Client: The target is a cadherin domain of human protocadherin gamma-A9: AQRIYRVKVLENVPPGTWLLTATASDLDEGINGKVAYKFWKINEKQSLLFQLNENTGEISTAKSLDYEECSFYEMEIQAEDGGGLKGWTKVLISVEDVNDNRPEV

The starting minibinder is: SGASKEEIKEFADNFKDTAKDIMNGKKFIPIIIFPAEFTVEDLEEIKKLVDEMYEEALKKVKSEKVKKDIKKIYDTYIIAIDNGIAKAKARENS

This is the structural model for those sequences.
Amino acid sequence: AQRIYRVKVLENVPPGTWLLTATASDLDEGINGKVAYKFWKINEKQSLLFQLNENTGEISTAKSLDYEECSFYEMEIQAEDGGGLKGWTKVLISVEDVNDNRPEV
Amino acid sequence: SGASKEEIKEFADNFKDTAKDIMNGKKFIPIIIFPAEFTVEDLEEIKKLVDEMYEEALKKVKSEKVKKDIKKIYDTYIIAIDNGIAKAKARENS
């Protein structure tokens, strides 16, 4: 039951720009705990470009994005509660070129 | 707005699909994601659709346990949407 979410971002956004927020809650009966978020599958390059607040689920840019270098990123986010129950989802980030003139319409 | 009508429906349909997984006995922590590009108006439309889908889901369910699980998913969606609305409003005011 993995959901896939698509997010768009302009390449010229400054570092620290908020891109999305992940929100989860616990469905089992056990724990009155907090939910912790982490990147589940992310490569070293992606880890330099994006940051995730493990407590709030907020993902933001850490550096400027460059459409010509890479226009598409795929990452997985995991949520875990205090009882050890986990969930994950996939996020697809499309970088938009600021000078895009609808070349194929 | 920052989202197309199809994107709004897709995000609302994620609730419906998650509710179906719960009705089929799957156990996981659902993760709801709303992009920052969604406006307050987009998020309020998604909220309306999720409210309608929640009401329809409850009509189909007889088990009180399943109703409680669906309500928890619904509450999580509302929390996520309301947080998104608050952040979108703060961005407009900064």
């Amino acid at each position: 039951a993995q959901r896939i979410y698509r997010v768009k971002v302009l390449e010229n956004v400054p570092p620290g720009t908020w891109l999305l927020t992940a929100t989860a809650s616990d469905l089992d009966e056990g724990i009155n705990g907090k939910v912790a978020y982490k990147f589940w599958k992310i490569n070293e390059k992606q880890s330099l470009l994006f940051q995730l607040n493990e407590n709030t689920g907020e993902i933001s840019t850490a550096k400027s994005l460059d459409y010509e270098e890479c226009s598409f990123y795929e990452m997985e986010i995991q949520a875990e509660d205090g009882g050890g129950l986990k969930g994950w989802t996939k996020v697809l980030i499309s970088v938009e070129d600021v000078n895009d003139n609808r070349p194929e319409v | 707005s920052g989202a197309s009508k199809e994107e709004i429906k897709e995000f609302a349909d994620n609730f419906k699909d998650t509710a179906k997984d719960i009705m089929n006995g799957k156990k996981f922590i659902p993760i709801i994601i709303f992009p920052a590009e969604f406006t307050v108006e987009d998020l309020e439309e998604i909220k309306k659709l999720v409210d309608e889908m929640y009401e329809e889901a409850l009509k189909k369910v007889k088990s009180e346990k399943v109703k409680k699980d669906i309500k928890k998913i619904y509450d999580t969606y509302i929390i996520a949407i309301d947080n998104g609305i608050a952040k979108a409003k703060a961005r407009e005011n900064s």

Consultant: All the structures and binding effects we discuss are predicted rather than measured.

Client: The first step is D69K. Binder Asp69, in helix 3, only grazes target Leu27. Is predicted binding preserved?

Consultant: Preserved and improved. Lys69 rests against target Leu27 and forms a salt bridge with target Asp28. The benefit may come mostly from removing a negative charge beside that acidic residue. This variant becomes the template, the design that further mutations build on.

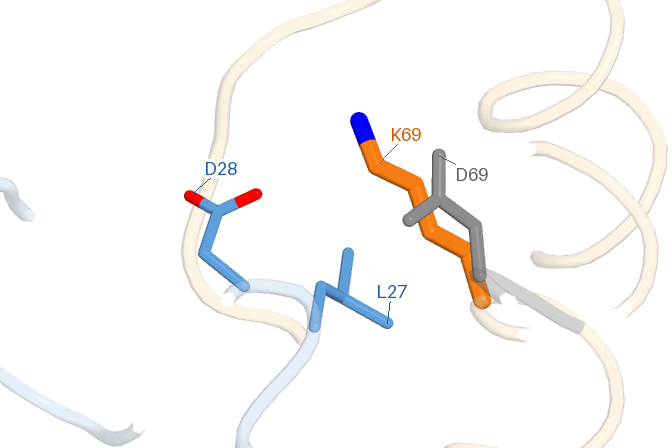
D69K beside target Leu27 and Asp28, with the old side chain gray, the new one orange and target residues blue. These views use one predicted model apiece and draw its polar contacts as dashes; the text follows the consensus of the predictions, so the two can differ.

Client: Binder Ile31, in the strand, has a backbone hydrogen bond to target Tyr5 and sits against target Ala22, Gln78, Ala79, Gly87, Trp88 and Thr89. Is the predicted effect of I31W on affinity positive, negative, or null?

Consultant: Strongly negative. Trp31 reaches additional target residues, including Tyr37 and Ile77, but loses the hydrogen bond, and binder helix 1 loses contacts with target Tyr5 and Arg6. The ring probably cannot fit without displacing the binder. Ile31 stays.

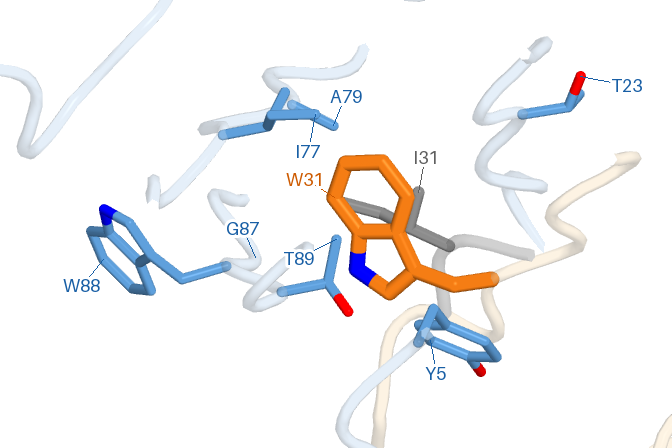
I31W among target Tyr5, Ile77, Ala79, Trp88 and Thr89.

Client: I'm deciding whether to order I29V. Binder Ile29, in a loop, touches target Ala24, Ala79, Glu80, Asp81, Leu85 and Lys86, and pairs with the Lys86 backbone. Is the variant predicted to bind better or worse than the template?

Consultant: Neither, it's about the same, so the template stands. Val29 keeps only the packing with target Asp81, Leu85 and Lys86, suggesting that isoleucine's extra reach adds little.

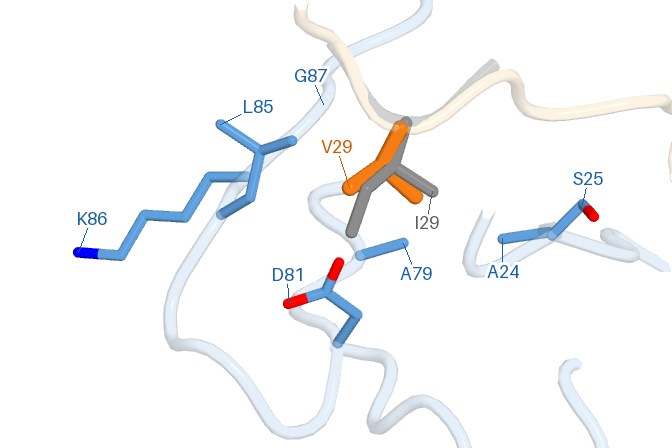
I29V near target Ala79, Asp81, Leu85 and Lys86.

Client: I31R/E37N changes the binder's closely packed Ile31 and its loop residue Glu37, which touches target Val7 and Lys8 and hydrogen-bonds to the Lys8 backbone. Is the pair expected to enhance or reduce affinity?

Consultant: To reduce it greatly, and neither mutation is kept. The variant cannot be placed reliably on the target, so its contacts are unknown. Burying a charge in Ile31's largely nonpolar site is a plausible cause, though this step cannot separate the two mutations.

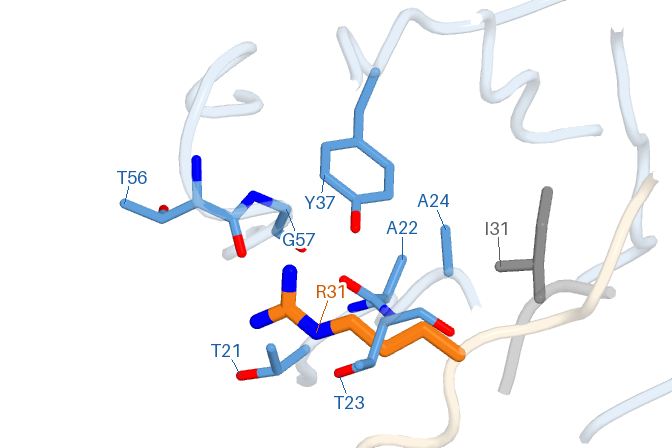
I31R laid onto the earlier design's pose, near target Thr21, Ala22, Thr23 and Tyr37.

Client: Binder Ser1 has no lasting target contact. Binder Ala36, in a loop, lies against target Trp18 and Leu19 and pairs with the Leu19 backbone. Is S1P/A36S expected to increase affinity?

Consultant: No; a decrease is expected, so the pair is dropped. Ser36 keeps those contacts and adds hydrogen bonds to both residues' backbones, while binder Ile29, Ile31 and Glu37 lose some packing. The new bonds may not repay stripping water from the hydroxyl, but Pro1 could also contribute.

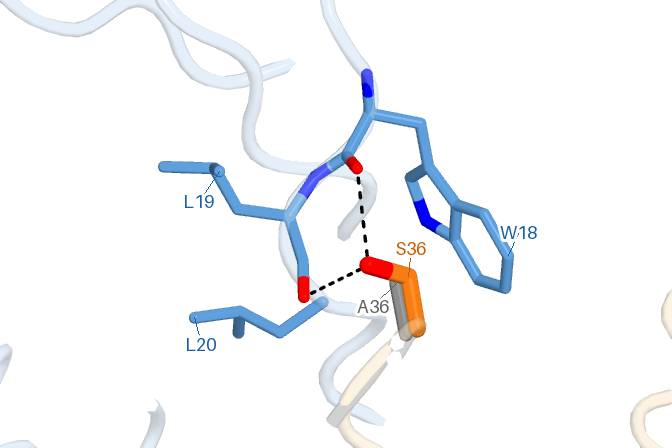
A36S beside target Trp18, Leu19 and Leu20.

Client: Binder Phe34, in the strand, shares a backbone hydrogen bond with target Thr21. Does F34V preserve predicted binding?

Consultant: It preserves and improves it, giving a new template. Val34 keeps that bond. Binder Thr76 and Ala80 gain contact with target Ala24 and Thr23 respectively, while helix 1 loses contacts with target Tyr5 and Arg6. That trade doesn't clearly explain the gain; valine's preference for strands may help.

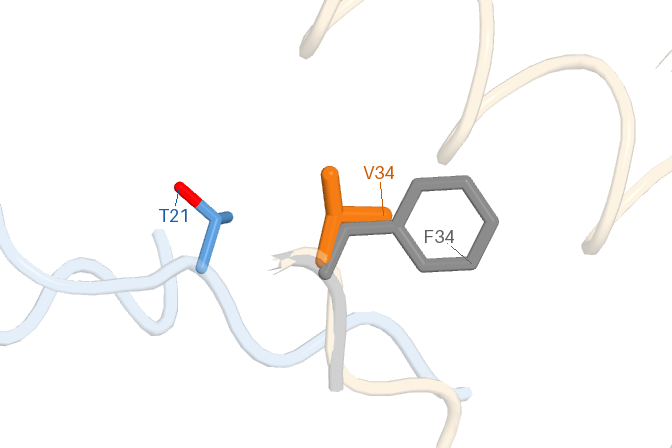
F34V opposite target Thr21.

Client: Binder Ile29 now touches target Ala79, Glu80, Asp81, Leu85 and Lys86. Is the computed effect of I29H positive, negative, or null?

Consultant: Null, so Ile29 stays. His29 touches target Ala24, Ser25, Leu85, Lys86 and Gly87 and hydrogen-bonds to the Ser25 backbone. Some packing on target Leu27 disappears, as does binder Lys69's salt bridge. Gains and losses may cancel.

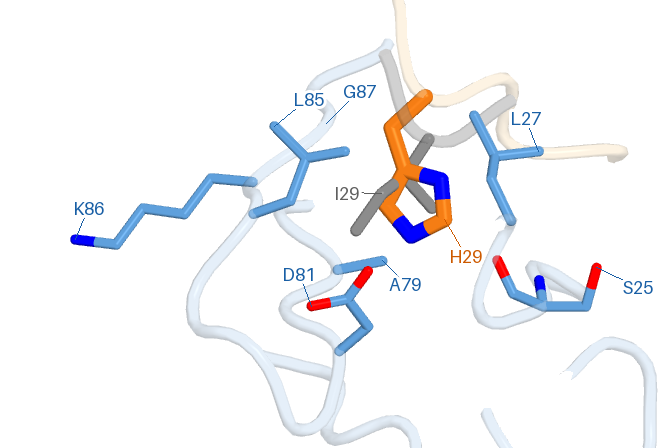
I29H near target Ser25, Leu27, Leu85 and Lys86.

Client: I might order E37V, replacing the binder glutamate that lies along target Val7 and Lys8. Should I expect better or worse binding?

Consultant: About the same, and the template is unchanged. Val37 only brushes target Lys8 and lacks the hydrogen bond to its backbone, so the glutamate's contacts seem to be worth little.

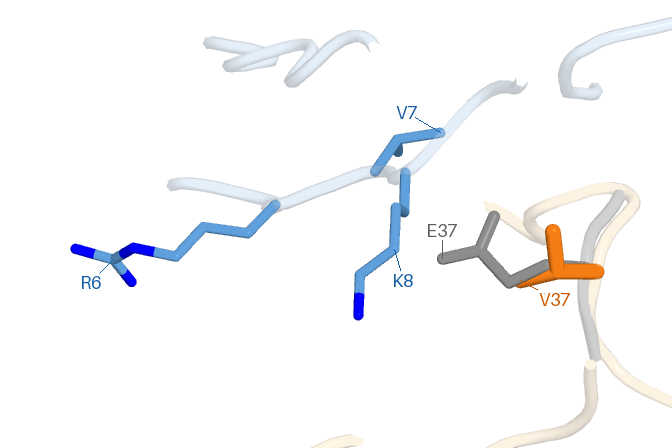
E37V beside target Arg6, Val7 and Lys8.

Client: Binder Thr18, in helix 1, hardly reaches target Arg3, and binder Ile73, in helix 3, grazes target Leu27. Is T18D/I73L expected to be affinity-enhancing or affinity-reducing?

Consultant: Expected to be enhancing, and both mutations enter the template. Asp18 forms a salt bridge with target Arg3. Leu73 still only grazes target Leu27, though binder Phe28 now packs there. The charge pairing is an appealing explanation, but neither mutation appears alone.

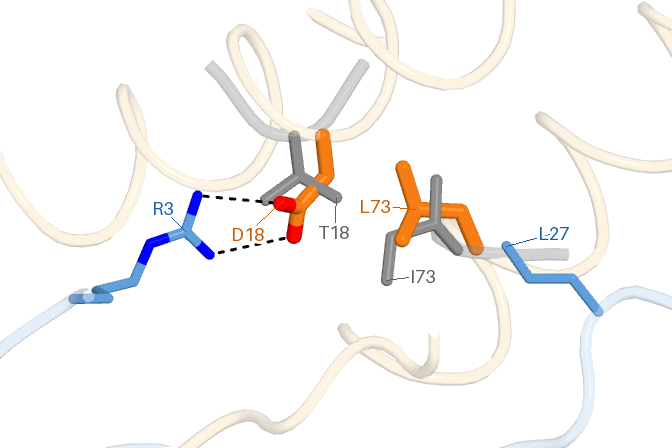
T18D/I73L with target Arg3 and Leu27.

Client: Binder Ala80, in helix 3, rests on target Thr23. Is A80L expected to increase affinity?

Consultant: No; a decrease is expected, so Ala80 stays. Leu80 touches both Thr21 and Thr23 of the target, so lost contact isn't the explanation. Perhaps the larger side chain crowds the helix against the target's strand or covers its polar groups.

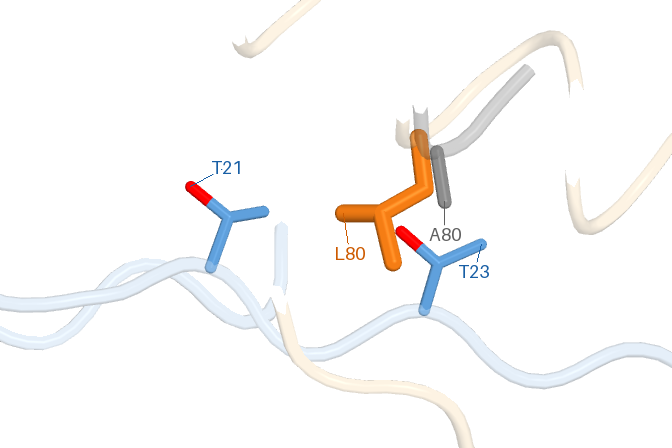
A80L against target Thr21 and Thr23.

Client: I29V comes up on this template too, where binder Ile29 still touches target Ala79 through Asp81, Leu85 and Lys86. Is predicted binding preserved?

Consultant: Yes, essentially preserved, though the mutation isn't adopted. Val29 contacts target Leu85, Lys86 and Gly87. Isoleucine, valine and histidine all reach target Leu85 and Lys86, which may be enough here.

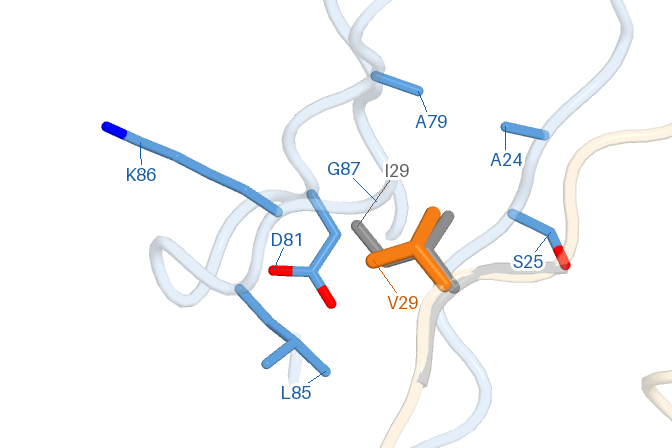
I29V with target Ala79, Leu85, Lys86 and Gly87.

Client: Binder Pro35 ends the strand against target Val7, and binder Lys69 pairs with target Asp28. Is the modelled effect of P35A/K69R positive, negative, or null?

Consultant: Null, so the template holds. Ala35 still touches target Val7, while Arg69 keeps the salt bridge and leans on target Leu27. Each replacement appears to do its predecessor's job.

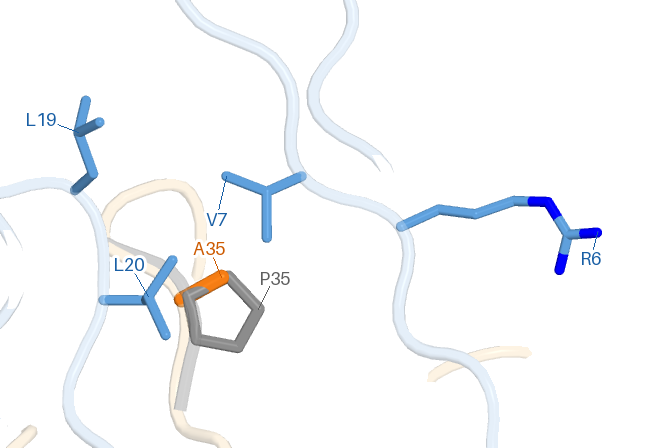
P35A near target Arg6, Val7, Leu19 and Leu20.

Client: Suppose I order K69L, replacing the binder lysine paired with target Asp28. Is it predicted to bind better or worse?

Consultant: Neither, and Lys69 stays. Leu69 gives up the salt bridge and packs against target Leu27, whose backbone gains a hydrogen bond from binder Lys72. Either these compensate, or the bridge matters less than avoiding aspartate at this position.

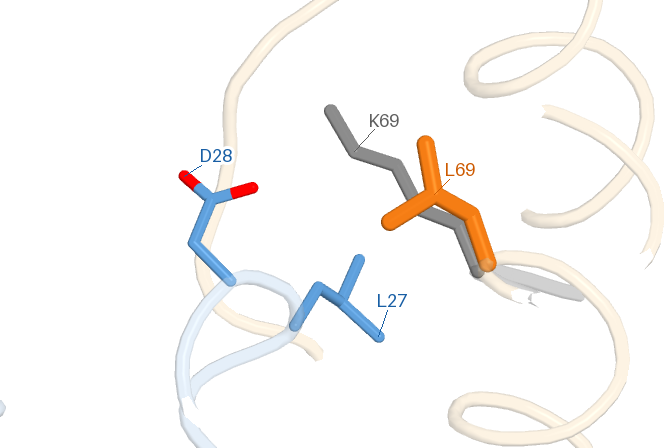
K69L beside target Leu27 and Asp28.

Client: N14H/K69Q changes that same lysine and binder Asn14, in helix 1, which touches and hydrogen-bonds to target Arg3. Is it expected to enhance or reduce affinity?

Consultant: Expected to do neither, and it isn't carried forward. His14 touches target Arg3 and Tyr5 and hydrogen-bonds to the latter, while Gln69 hydrogen-bonds to target Asp28. This again suggests that position 69 can manage without a positive charge.

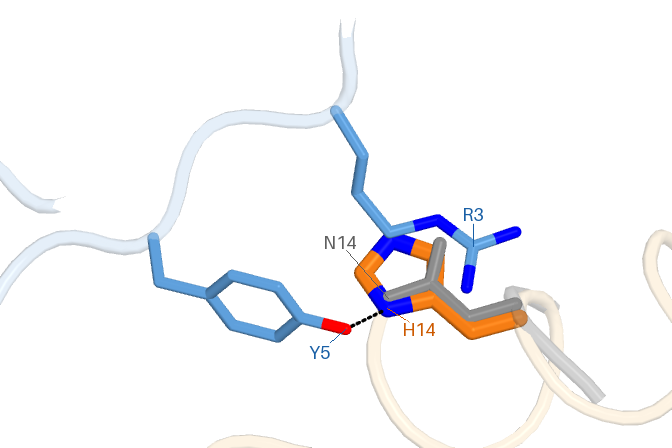
N14H with target Arg3 and Tyr5.

Client: Is P35N, at the binder proline resting on target Val7, expected to increase affinity?

Consultant: No; no change is expected, and Pro35 remains. Asn35 touches target Val7 and Leu20, but binder Ile31 loses its bond to target Tyr5, and binder Glu37 leaves target Val7. The proline ring seems dispensable.

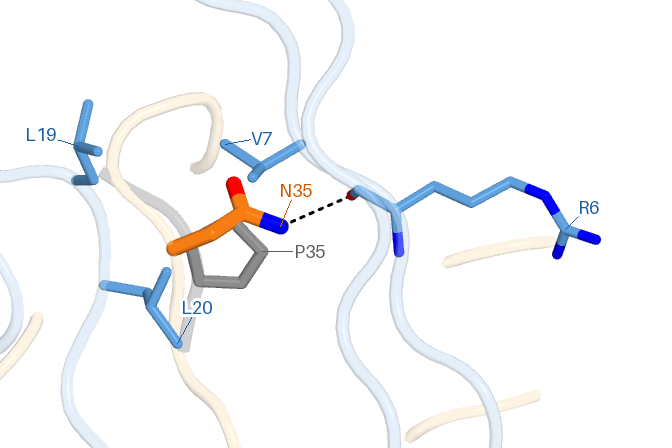
P35N near target Val7 and Leu20.

Client: Binder Asp18 pairs with target Arg3, while binder Ile31 bonds to target Tyr5 and nestles against target Ala79, Gly87, Trp88 and Thr89. Is the predicted effect of D18Q/I31A positive, negative, or null?

Consultant: Negative, so the template stays. Gln18 makes no stable contact, and Ala31 only skims the target. Binder Glu10 picks up target Arg3, and binder Pro30 pairs with the backbone of target Ser25, apparently without making up the loss. The missing bulk, the missing charge, or both could be responsible.

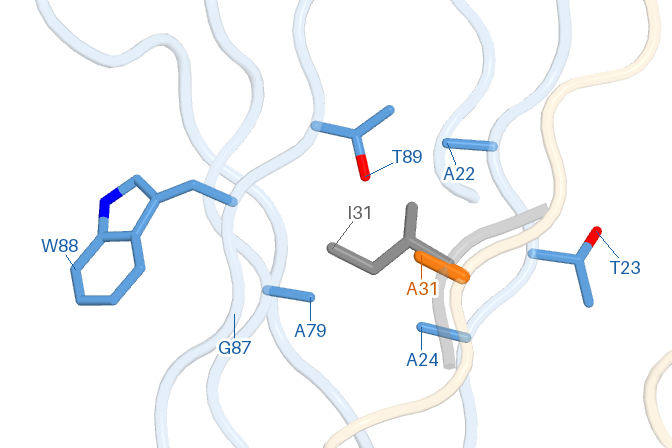
I31A among target Ala79, Gly87, Trp88 and Thr89.

Client: Binder Ala36 lies against target Trp18 and Leu19, with its backbone bond to Leu19, and binder Leu73 grazes target Leu27. Is the predicted effect of A36K/L73I favorable, unfavorable, or neutral?

Consultant: Unfavorable, so neither is kept. Lys36 retains target Trp18 but loses Leu19, including the backbone bond. Ile73 packs against target Leu27, while binder Ile22 and Phe28 lose it. A long side chain at 36 may disrupt the end of the strand pairing, though the reversion at 73 could share the cost.

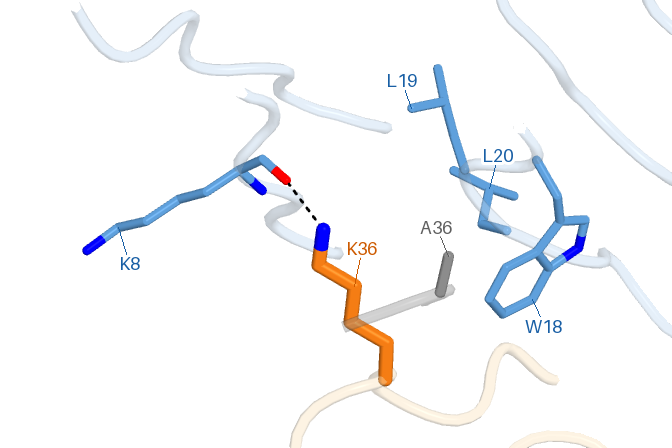
A36K near target Lys8, Trp18, Leu19 and Leu20.

Client: Which design comes out best overall?

Consultant: The one carrying T18D/F34V/D69K/I73L, predicted to bind far better than the start: SGASKEEIKEFADNFKDDAKDIMNGKKFIPIIIVPAEFTVEDLEEIKKLVDEMYEEALKKVKSEKVKKKIKKLYDTYIIAIDNGIAKAKARENS

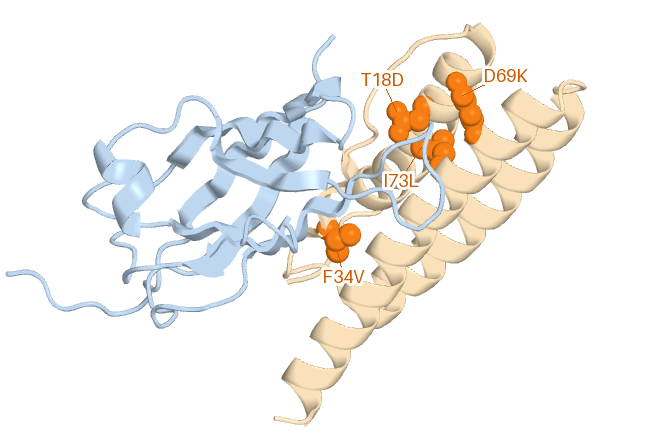
The whole final complex, with the target pale blue, the binder pale orange and side chains that differ from the start as orange spheres.

Client: So what does this target want from a binder?

Consultant: The predictions favor a strand and adjoining loop whose backbone, at binder positions 32, 34 and 36, pairs with target Thr23, Thr21 and Leu19. Binder Ile31 and Ile33 supply nonpolar packing, although Ile33 is never varied, and valine is preferred to phenylalanine at 34. Nearby, binder Ile22, Phe28, Pro30 and Lys72 gather around target Leu27.

At the edges, they favor Asp18 facing target Arg3, together with Leu73, and a positive or neutral residue at 69 facing target Asp28. Binder positions 29, 35 and 37 tolerate the replacements tried.

They argue against aspartate at 69, leucine at 80 and tryptophan at 31. Arginine or alanine at 31 and serine or lysine at 36 also look unfavorable, though that evidence comes from paired mutations. The best-supported choices are a medium-sized nonpolar side chain at 31 and small alanines at 36 and 80.